Engineer: The target is small ribosomal subunit protein uS8.

Target sequence: MSMTDPIADLLVRIKNAAAVGKQTVKAPSSKIKVAIAQVLKDEGYITDLRVTQLENNKSELEIVLKYFEGKPVIATLKRFSRSGLRQYRGKSELPKVMNGLGISIISTSKGIMTDAQARQLGVGGEVLCFVA

Starting minibinder: SAEARLEALRNEYADGLGYLNAKYVRIVERLREAGDLAEADKQEREFRRFKAKLHREFARKRARILREAAQ

Here is the predicted structure of the unmutated complex.
Amino acid sequence: MSMTDPIADLLVRIKNAAAVGKQTVKAPSSKIKVAIAQVLKDEGYITDLRVTQLENNKSELEIVLKYFEGKPVIATLKRFSRSGLRQYRGKSELPKVMNGLGISIISTSKGIMTDAQARQLGVGGEVLCFVA
Amino acid sequence: SAEARLEALRNEYADGLGYLNAKYVRIVERLREAGDLAEADKQEREFRRFKAKLHREFARKRARILREAAQ
């Protein structure tokens, strides 16, 4: 169960759904999960995201996966920081994924964004995950 | 409306990024596994060049939409 690390749970759900060619994947919604999914959409890794209100003040995040030539656009999705071992980096230490072919997703004081965006703004933050 | 045009443009841009990401990650991975590091580096530079071109086209089209909406 990945409920102690909701980000890791989201990433596993995406990886599993992509591996079997599903068109969508669902996960319990939260602000940070929606922000991560928005970065994935903006960077072209997924087609879309939707948030649906459920009963009892719960909400669900649905991600529409993207495929190119029969393969998922997301090739790599790796949890970097986790609840028991959070990884912070200053603006000059933000990791590049595959020399810029991929992205790292950073939680900063100015929001959740890519490593390139964080460098441009001159902020560092917690490195959440790697995507390529 | 301008909002609709901007959303369509944003989606077009994201589709182009997805194509470049998917294509070049696999090409570079294959070249590195084969030990052809010089060609892998060349492909990474091509990726950066195409991504920059895509961004410039996006920026130009966005500026046009905003100008037309201000008329």
């Amino acid at each position: 169960m990945s409920m102690t690390d909701p980000i890791a749970d989201l990433l596993v759900r995406i990886k599993n759904a992509a591996a079997v060619g599903k068109q969508t994947v669902k996960a319990p919604s939260s602000k940070i999960k929606v922000a991560i999914a928005q970065v994935l959409k903006d960077e072209g890794y997924i087609t879309d995201l939707r948030v649906t209100q459920l009963e009892n003040n719960k909400s669900e995040l649905e991600i529409v996966l993207k495929y190119f030539e029969g393969k998922p656009v997301i090739a790599t999705l790796k949890r970097f920081s986790r609840s028991g071992l959070r990884q912070y980096r200053g603006k000059s230490e933000l990791p590049k994924v595959m020399n810029g072919l991929g992205i790292s997703i950073i939680s900063t004081s100015k929001g959740i964004m890519t490593d390139a965006q964080a460098r441009q703004l001159g902020v560092g933050g917690e490195v959440l995950c790697f995507v390529a | 409306s301008a909002e609709a045009r901007l959303e369509a443009l944003r989606n077009e841009y994201a589709d182009g990024l997805g194509y470049l990401n998917a294509k070049y990650v696999r090409i570079v991975e294959r070249l590195r596994e084969a030990g052809d590091l010089a060609e892998a580096d060349k492909q990474e530079r091509e990726f950066r060049r195409f991504k920059a071109k895509l961004h410039r086209e996006f920026a130009r089209k966005r500026a046009r939409i905003l100008r037309e909406a201000a008329q």

Analyst: All structures and binding outcomes here are computed predictions, not laboratory measurements.

Engineer: What does the binder swap Gly18Ile do? The glycine only grazes the target's Glu43, Gly44 and Val73.

Analyst: It is predicted to diminish binding sharply, so the start remains the running best. No reliable bound arrangement emerges, possibly because the first helix lies too close to the target here to fit a large side chain comfortably.

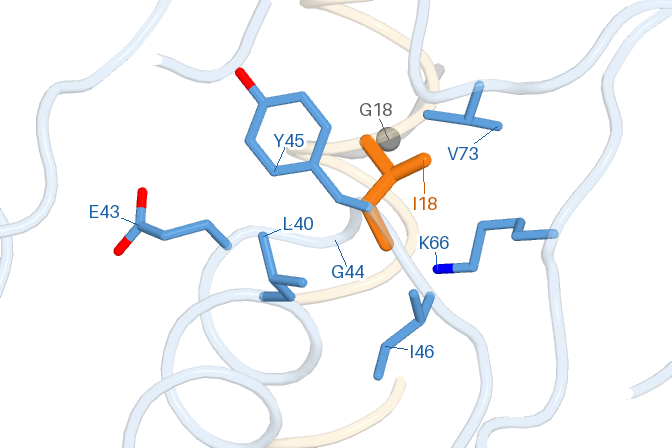
Gly18Ile is overlaid on the earlier pose near target Glu43, Gly44 and Val73, with the old residue gray, the new one orange and the target blue. Throughout, dashed lines are the polar contacts of just the one model drawn; the discussion ignores those that don't recur across predictions.

Engineer: And Lys51Thr, on the second helix? The lysine just brushes target Gly100.

Analyst: That variant underperforms badly in silico, and its placement is uncertain. So faint a contact doesn't explain the loss.

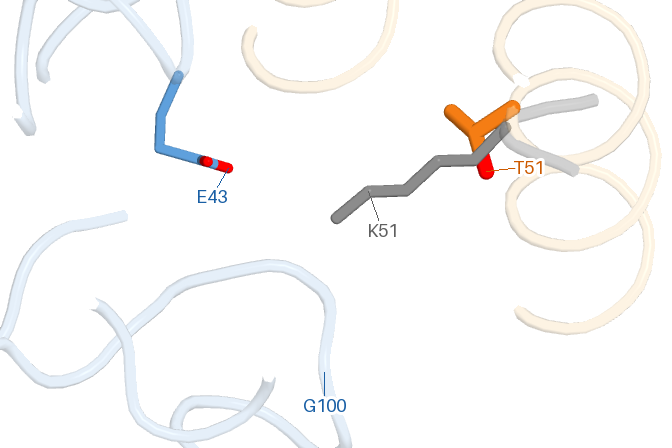
Lys51Thr is overlaid on the earlier pose near target Glu43 and Gly100.

Engineer: Binder Arg48 hydrogen-bonds to the backbone of target Asn99. What about Arg48His?

Analyst: It is expected to help, and becomes the running best. Histidine keeps that bond and also rests against target Gly100, while binder Ala14 gains a backbone hydrogen bond to target Lys66. The compact ring probably fits the loop around Gly100 more snugly.

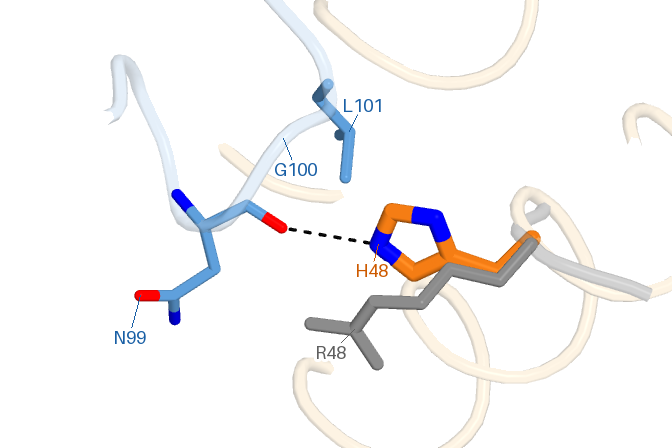
Arg48His is shown with target Asn99, Gly100 and Leu101.

Engineer: How does Leu17Val fare? The leucine lies against target Glu43.

Analyst: It underperforms the running best in silico. Valine still meets Glu43, but binder Ala14 loses its backbone bond. A shorter, beta-branched residue may suit this helix less well.

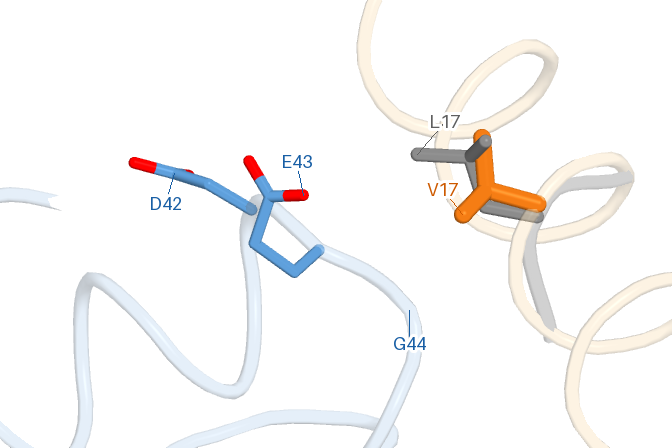
Leu17Val is shown with target Asp42, Glu43 and Gly44.

Engineer: Take Arg26Trp + Glu44Asn. The arginine touches target Lys71, despite their like charges, and hydrogen-bonds to target Pro72's backbone. The glutamate hydrogen-bonds to target Asn99 and leans on it and Leu101.

Analyst: The pair is expected to hurt greatly. Tryptophan keeps only the Lys71 contact, and asparagine trades glutamate's contacts for a bond to target Met98's backbone. Losses at either position could be responsible.

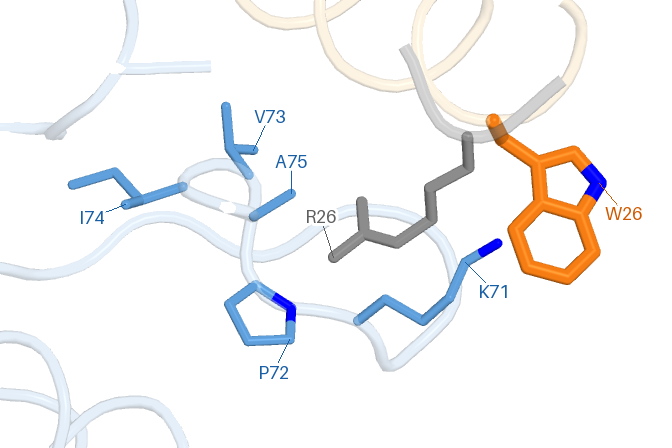
Arg26Trp is shown with target Lys71, Pro72 and Val73.

Engineer: What about Glu44Gln alone, at that same contact with target Asn99 and Leu101?

Analyst: This swap is predicted to diminish binding. Glutamine still reaches Leu101 and hydrogen-bonds to the backbones of target Met98 and Asn99. This loop may prefer glutamate's charged group to a neutral amide.

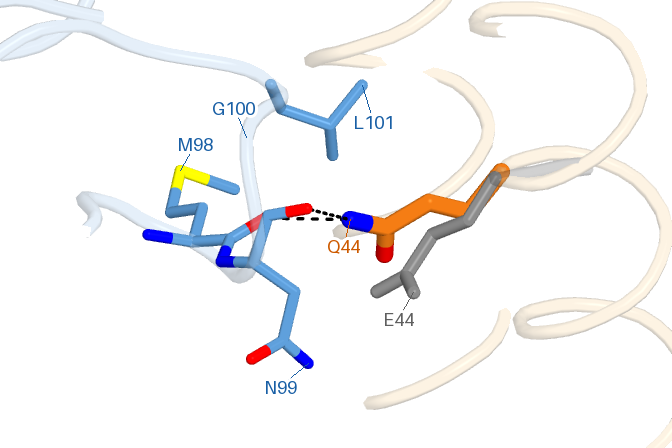
Glu44Gln is shown with target Met98, Asn99 and Leu101.

Engineer: And Glu29Asp + Phe47Ser? The glutamate rests on target Met98, the phenylalanine on target Leu101.

Analyst: In silico, it underperforms by a wide margin, with no dependable docking. Removing an aromatic ring from a hydrophobic contact is a plausible cause, though the two swaps aren't separated.

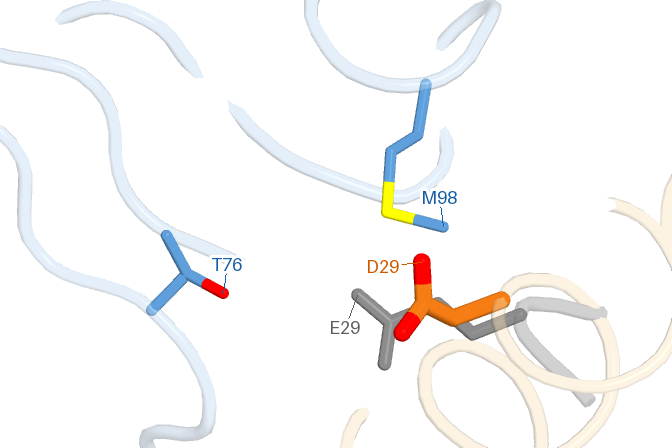
Glu29Asp is shown with target Thr76 and Met98.

Engineer: Consider Arg10Lys + Ala14Trp. In the running best, the arginine forms a salt bridge with target Asp42, and the alanine's backbone bonds to target Lys66.

Analyst: Together they are expected to hurt. Tryptophan keeps that bond, contacts target Lys41 and Asp42, and hydrogen-bonds to Asp42's backbone, but the new lysine finds no lasting partner. The added contacts may not repay the lost salt bridge.

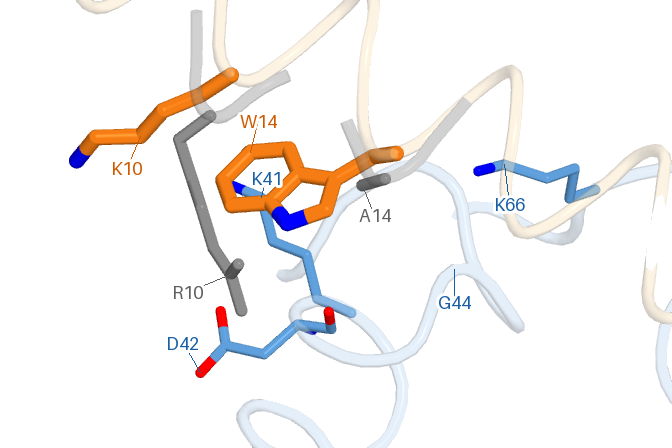
Arg10Lys + Ala14Trp is shown with target Lys41, Asp42 and Lys66.

Engineer: Binder Asp15 makes a salt bridge with target Lys66. What happens with Asp15Ile?

Analyst: It is predicted to diminish binding steeply. Isoleucine hardly reaches Lys66, and binder Ala14 loses its bond there. Binder Asn21 shifts its hydrogen bonding from target Glu43 to Tyr45 and Leu101, and binder Val25 leaves target Ala132. A hydrophobic group beside the lysine seems to unsettle the wider interface.

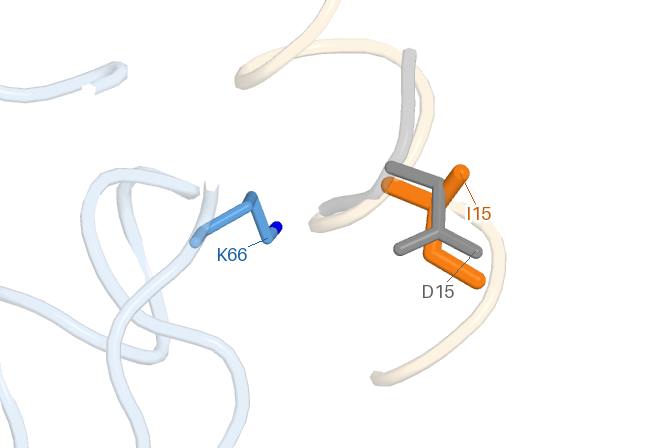
Asp15Ile is shown with target Lys66.

Engineer: How about Tyr19Trp + Phe47Leu? The tyrosine sits against target Phe68, the phenylalanine against target Leu101.

Analyst: This variant underperforms severely in silico and cannot be placed with confidence. Both swaps keep hydrophobic character, so shape probably matters at one or both sites.

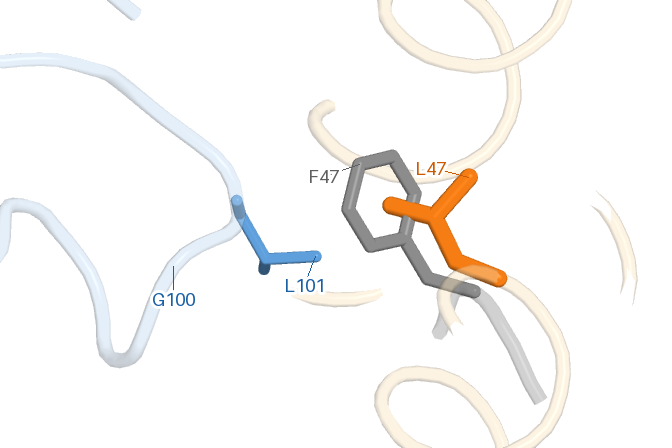
Phe47Leu is shown with target Gly100 and Leu101.

Engineer: And Tyr13Arg + Glu29Val? The tyrosine has no consistent target contact, while the glutamate lies on target Met98.

Analyst: The pair is predicted to boost binding and joins Arg48His in the running best. The arginine also lacks a stable partner, valine only skims Met98, and binder Ala14 loses its backbone bond. These contacts don't explain the gain, and neither swap can take sole credit.

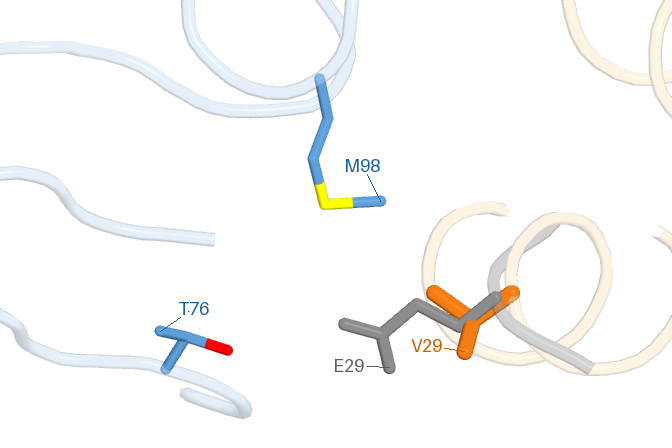
Glu29Val is shown with target Thr76 and Met98.

Engineer: What does Gly18Tyr + Phe47Trp do? The glycine lightly touches target Glu43, Gly44 and Val73, and the phenylalanine meets target Leu101.

Analyst: It is expected to hurt a great deal. Tyrosine contacts target Gly44, Lys66, Phe68 and Val73 and bonds to Tyr67's backbone. Tryptophan stays on Leu101, and binder Arg13 engages target Asp42 and Glu43. However, binder Ala22 and His48 lose their packing against target Val73 and Gly100, respectively. The added bulk may push the helices out of position.

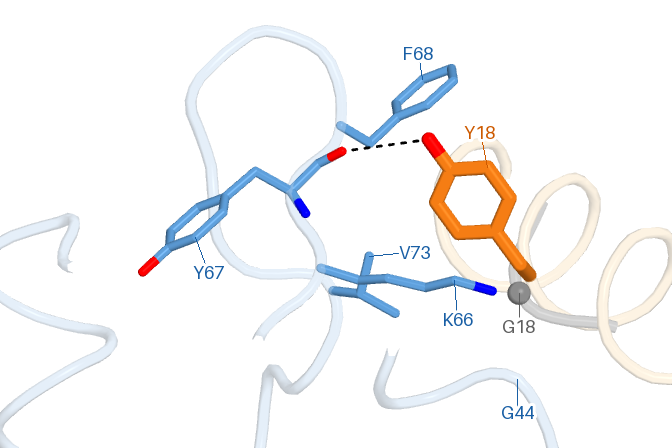
Gly18Tyr is shown with target Gly44, Lys66, Tyr67, Phe68 and Val73.

Engineer: And Arg26Ile? The arginine still lies along target Lys71 and bonds to target Pro72's backbone.

Analyst: In silico, it underperforms. Isoleucine loses the bond and scarcely meets Lys71. Arginine's reach and hydrogen bonding apparently outweigh the charge repulsion.

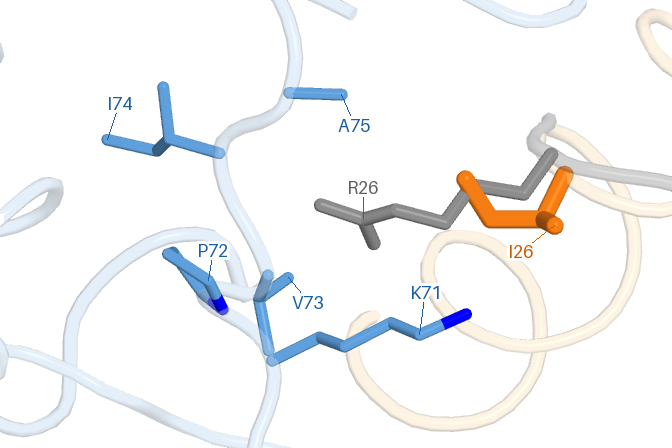
Arg26Ile is shown with target Lys71, Pro72 and Val73.

Engineer: What about Arg32Gln, where the arginine has no persistent target contact?

Analyst: Predicted binding is essentially unchanged, so the swap isn't kept. Glutamine finds no regular partner either, which likely explains the indifference.

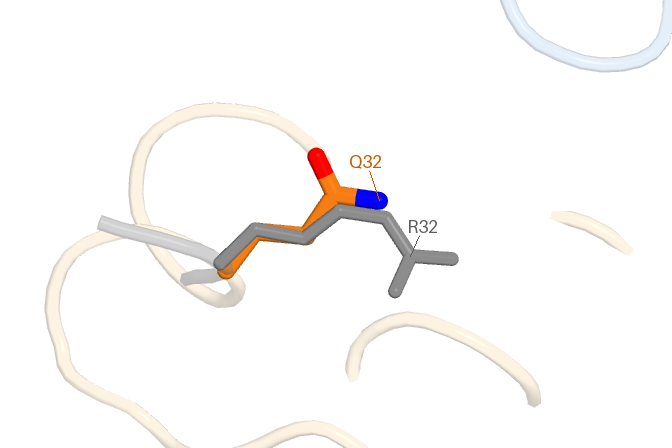
Arg32Gln is shown with no target residue near enough to draw.

Engineer: Binder Ala22 nestles against target Phe68 and Val73. How does Ala22Gly fare?

Analyst: It outperforms the running best in silico and is carried forward. Glycine only brushes those residues, but binder Lys23 now meets Phe68. Binder Ala14 regains its bond to target Lys66, while binder Asp15 loses its salt bridge. Removing the methyl group may let the helix settle more favorably.

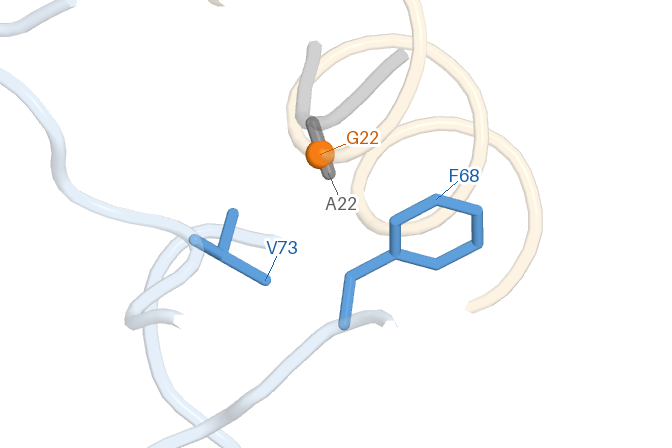
Ala22Gly is shown with target Phe68 and Val73.

Engineer: And Gly22Phe + Phe47Met, replacing that glycine beside target Phe68 and Val73, and the ring on target Leu101?

Analyst: They are predicted to diminish binding. The new phenylalanine contacts target Phe68, Glu69, Lys71 and Val73, and methionine keeps Leu101. On the binder, Asp15 recovers its salt bridge, but Ala14 loses its bond, and Lys23 and Arg26 lose their packing. The ring may displace its neighbors, though methionine could share the blame.

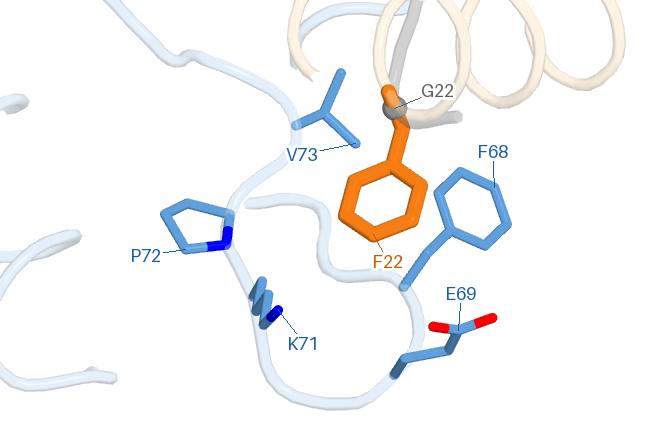
Gly22Phe is shown with target Phe68, Glu69, Lys71 and Val73.

Engineer: What about Asp15Tyr + Asn21Asp? The aspartate now only grazes target Lys66. The asparagine bonds to target Glu43's backbone and rests on target Tyr45.

Analyst: This variant is expected to hurt severely, and no trustworthy complex emerges. Aspartate's charged side chain cannot donate a hydrogen bond as asparagine does, and tyrosine may crowd Lys66. Either could account for the loss.

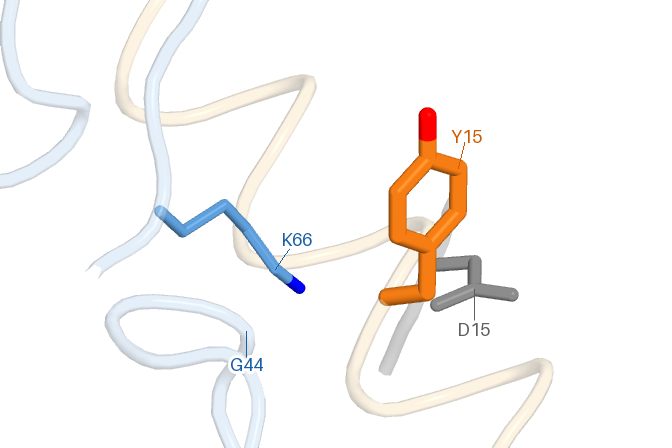
Asp15Tyr is overlaid on the earlier pose near target Gly44 and Lys66.

Engineer: Which variant ranks highest overall?

Analyst: Tyr13Arg + Ala22Gly + Glu29Val + Arg48His, which far outperforms the start in silico and has a confidently predicted interface.

Its sequence: SAEARLEALRNERADGLGYLNGKYVRIVVRLREAGDLAEADKQEREFHRFKAKLHREFARKRARILREAAQ

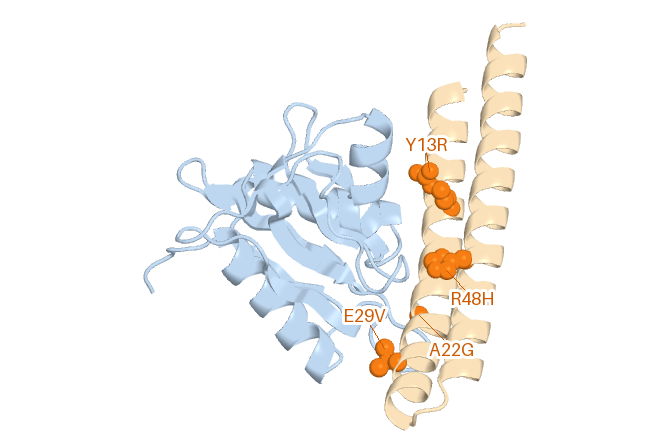
The final complex shows the target in pale blue and the binder in pale orange, with side chains that differ from the start as orange spheres.

Engineer: What does this target want from a binder?

Analyst: On the binder's first helix, the predictions favor hydrophobic packing: Leu17 on target Glu43, Tyr19 on target Phe68, Val25 on target Met98 and Ala132, and Val28 on target Leu101. They also favor glycine at binder positions 18 and 22, Asn21 bonding to target Glu43's backbone, and the long Lys23 and Arg26 reaching target Phe68 and Lys71.

On the second helix, they favor an aromatic Phe47 against target Leu101, with an acidic Glu44 and a compact His48 hydrogen-bonding to target Asn99. Binder Lys51 appears worth keeping, though the reason is unclear.

They argue against bulk at binder position 18, a hydrophobic residue at 15 and an amide at 44. Bulk at 22 and replacements for Phe47 also look unfavorable, but that evidence comes only from paired swaps. Extra contacts alone don't ensure better predicted binding, especially when they displace existing ones.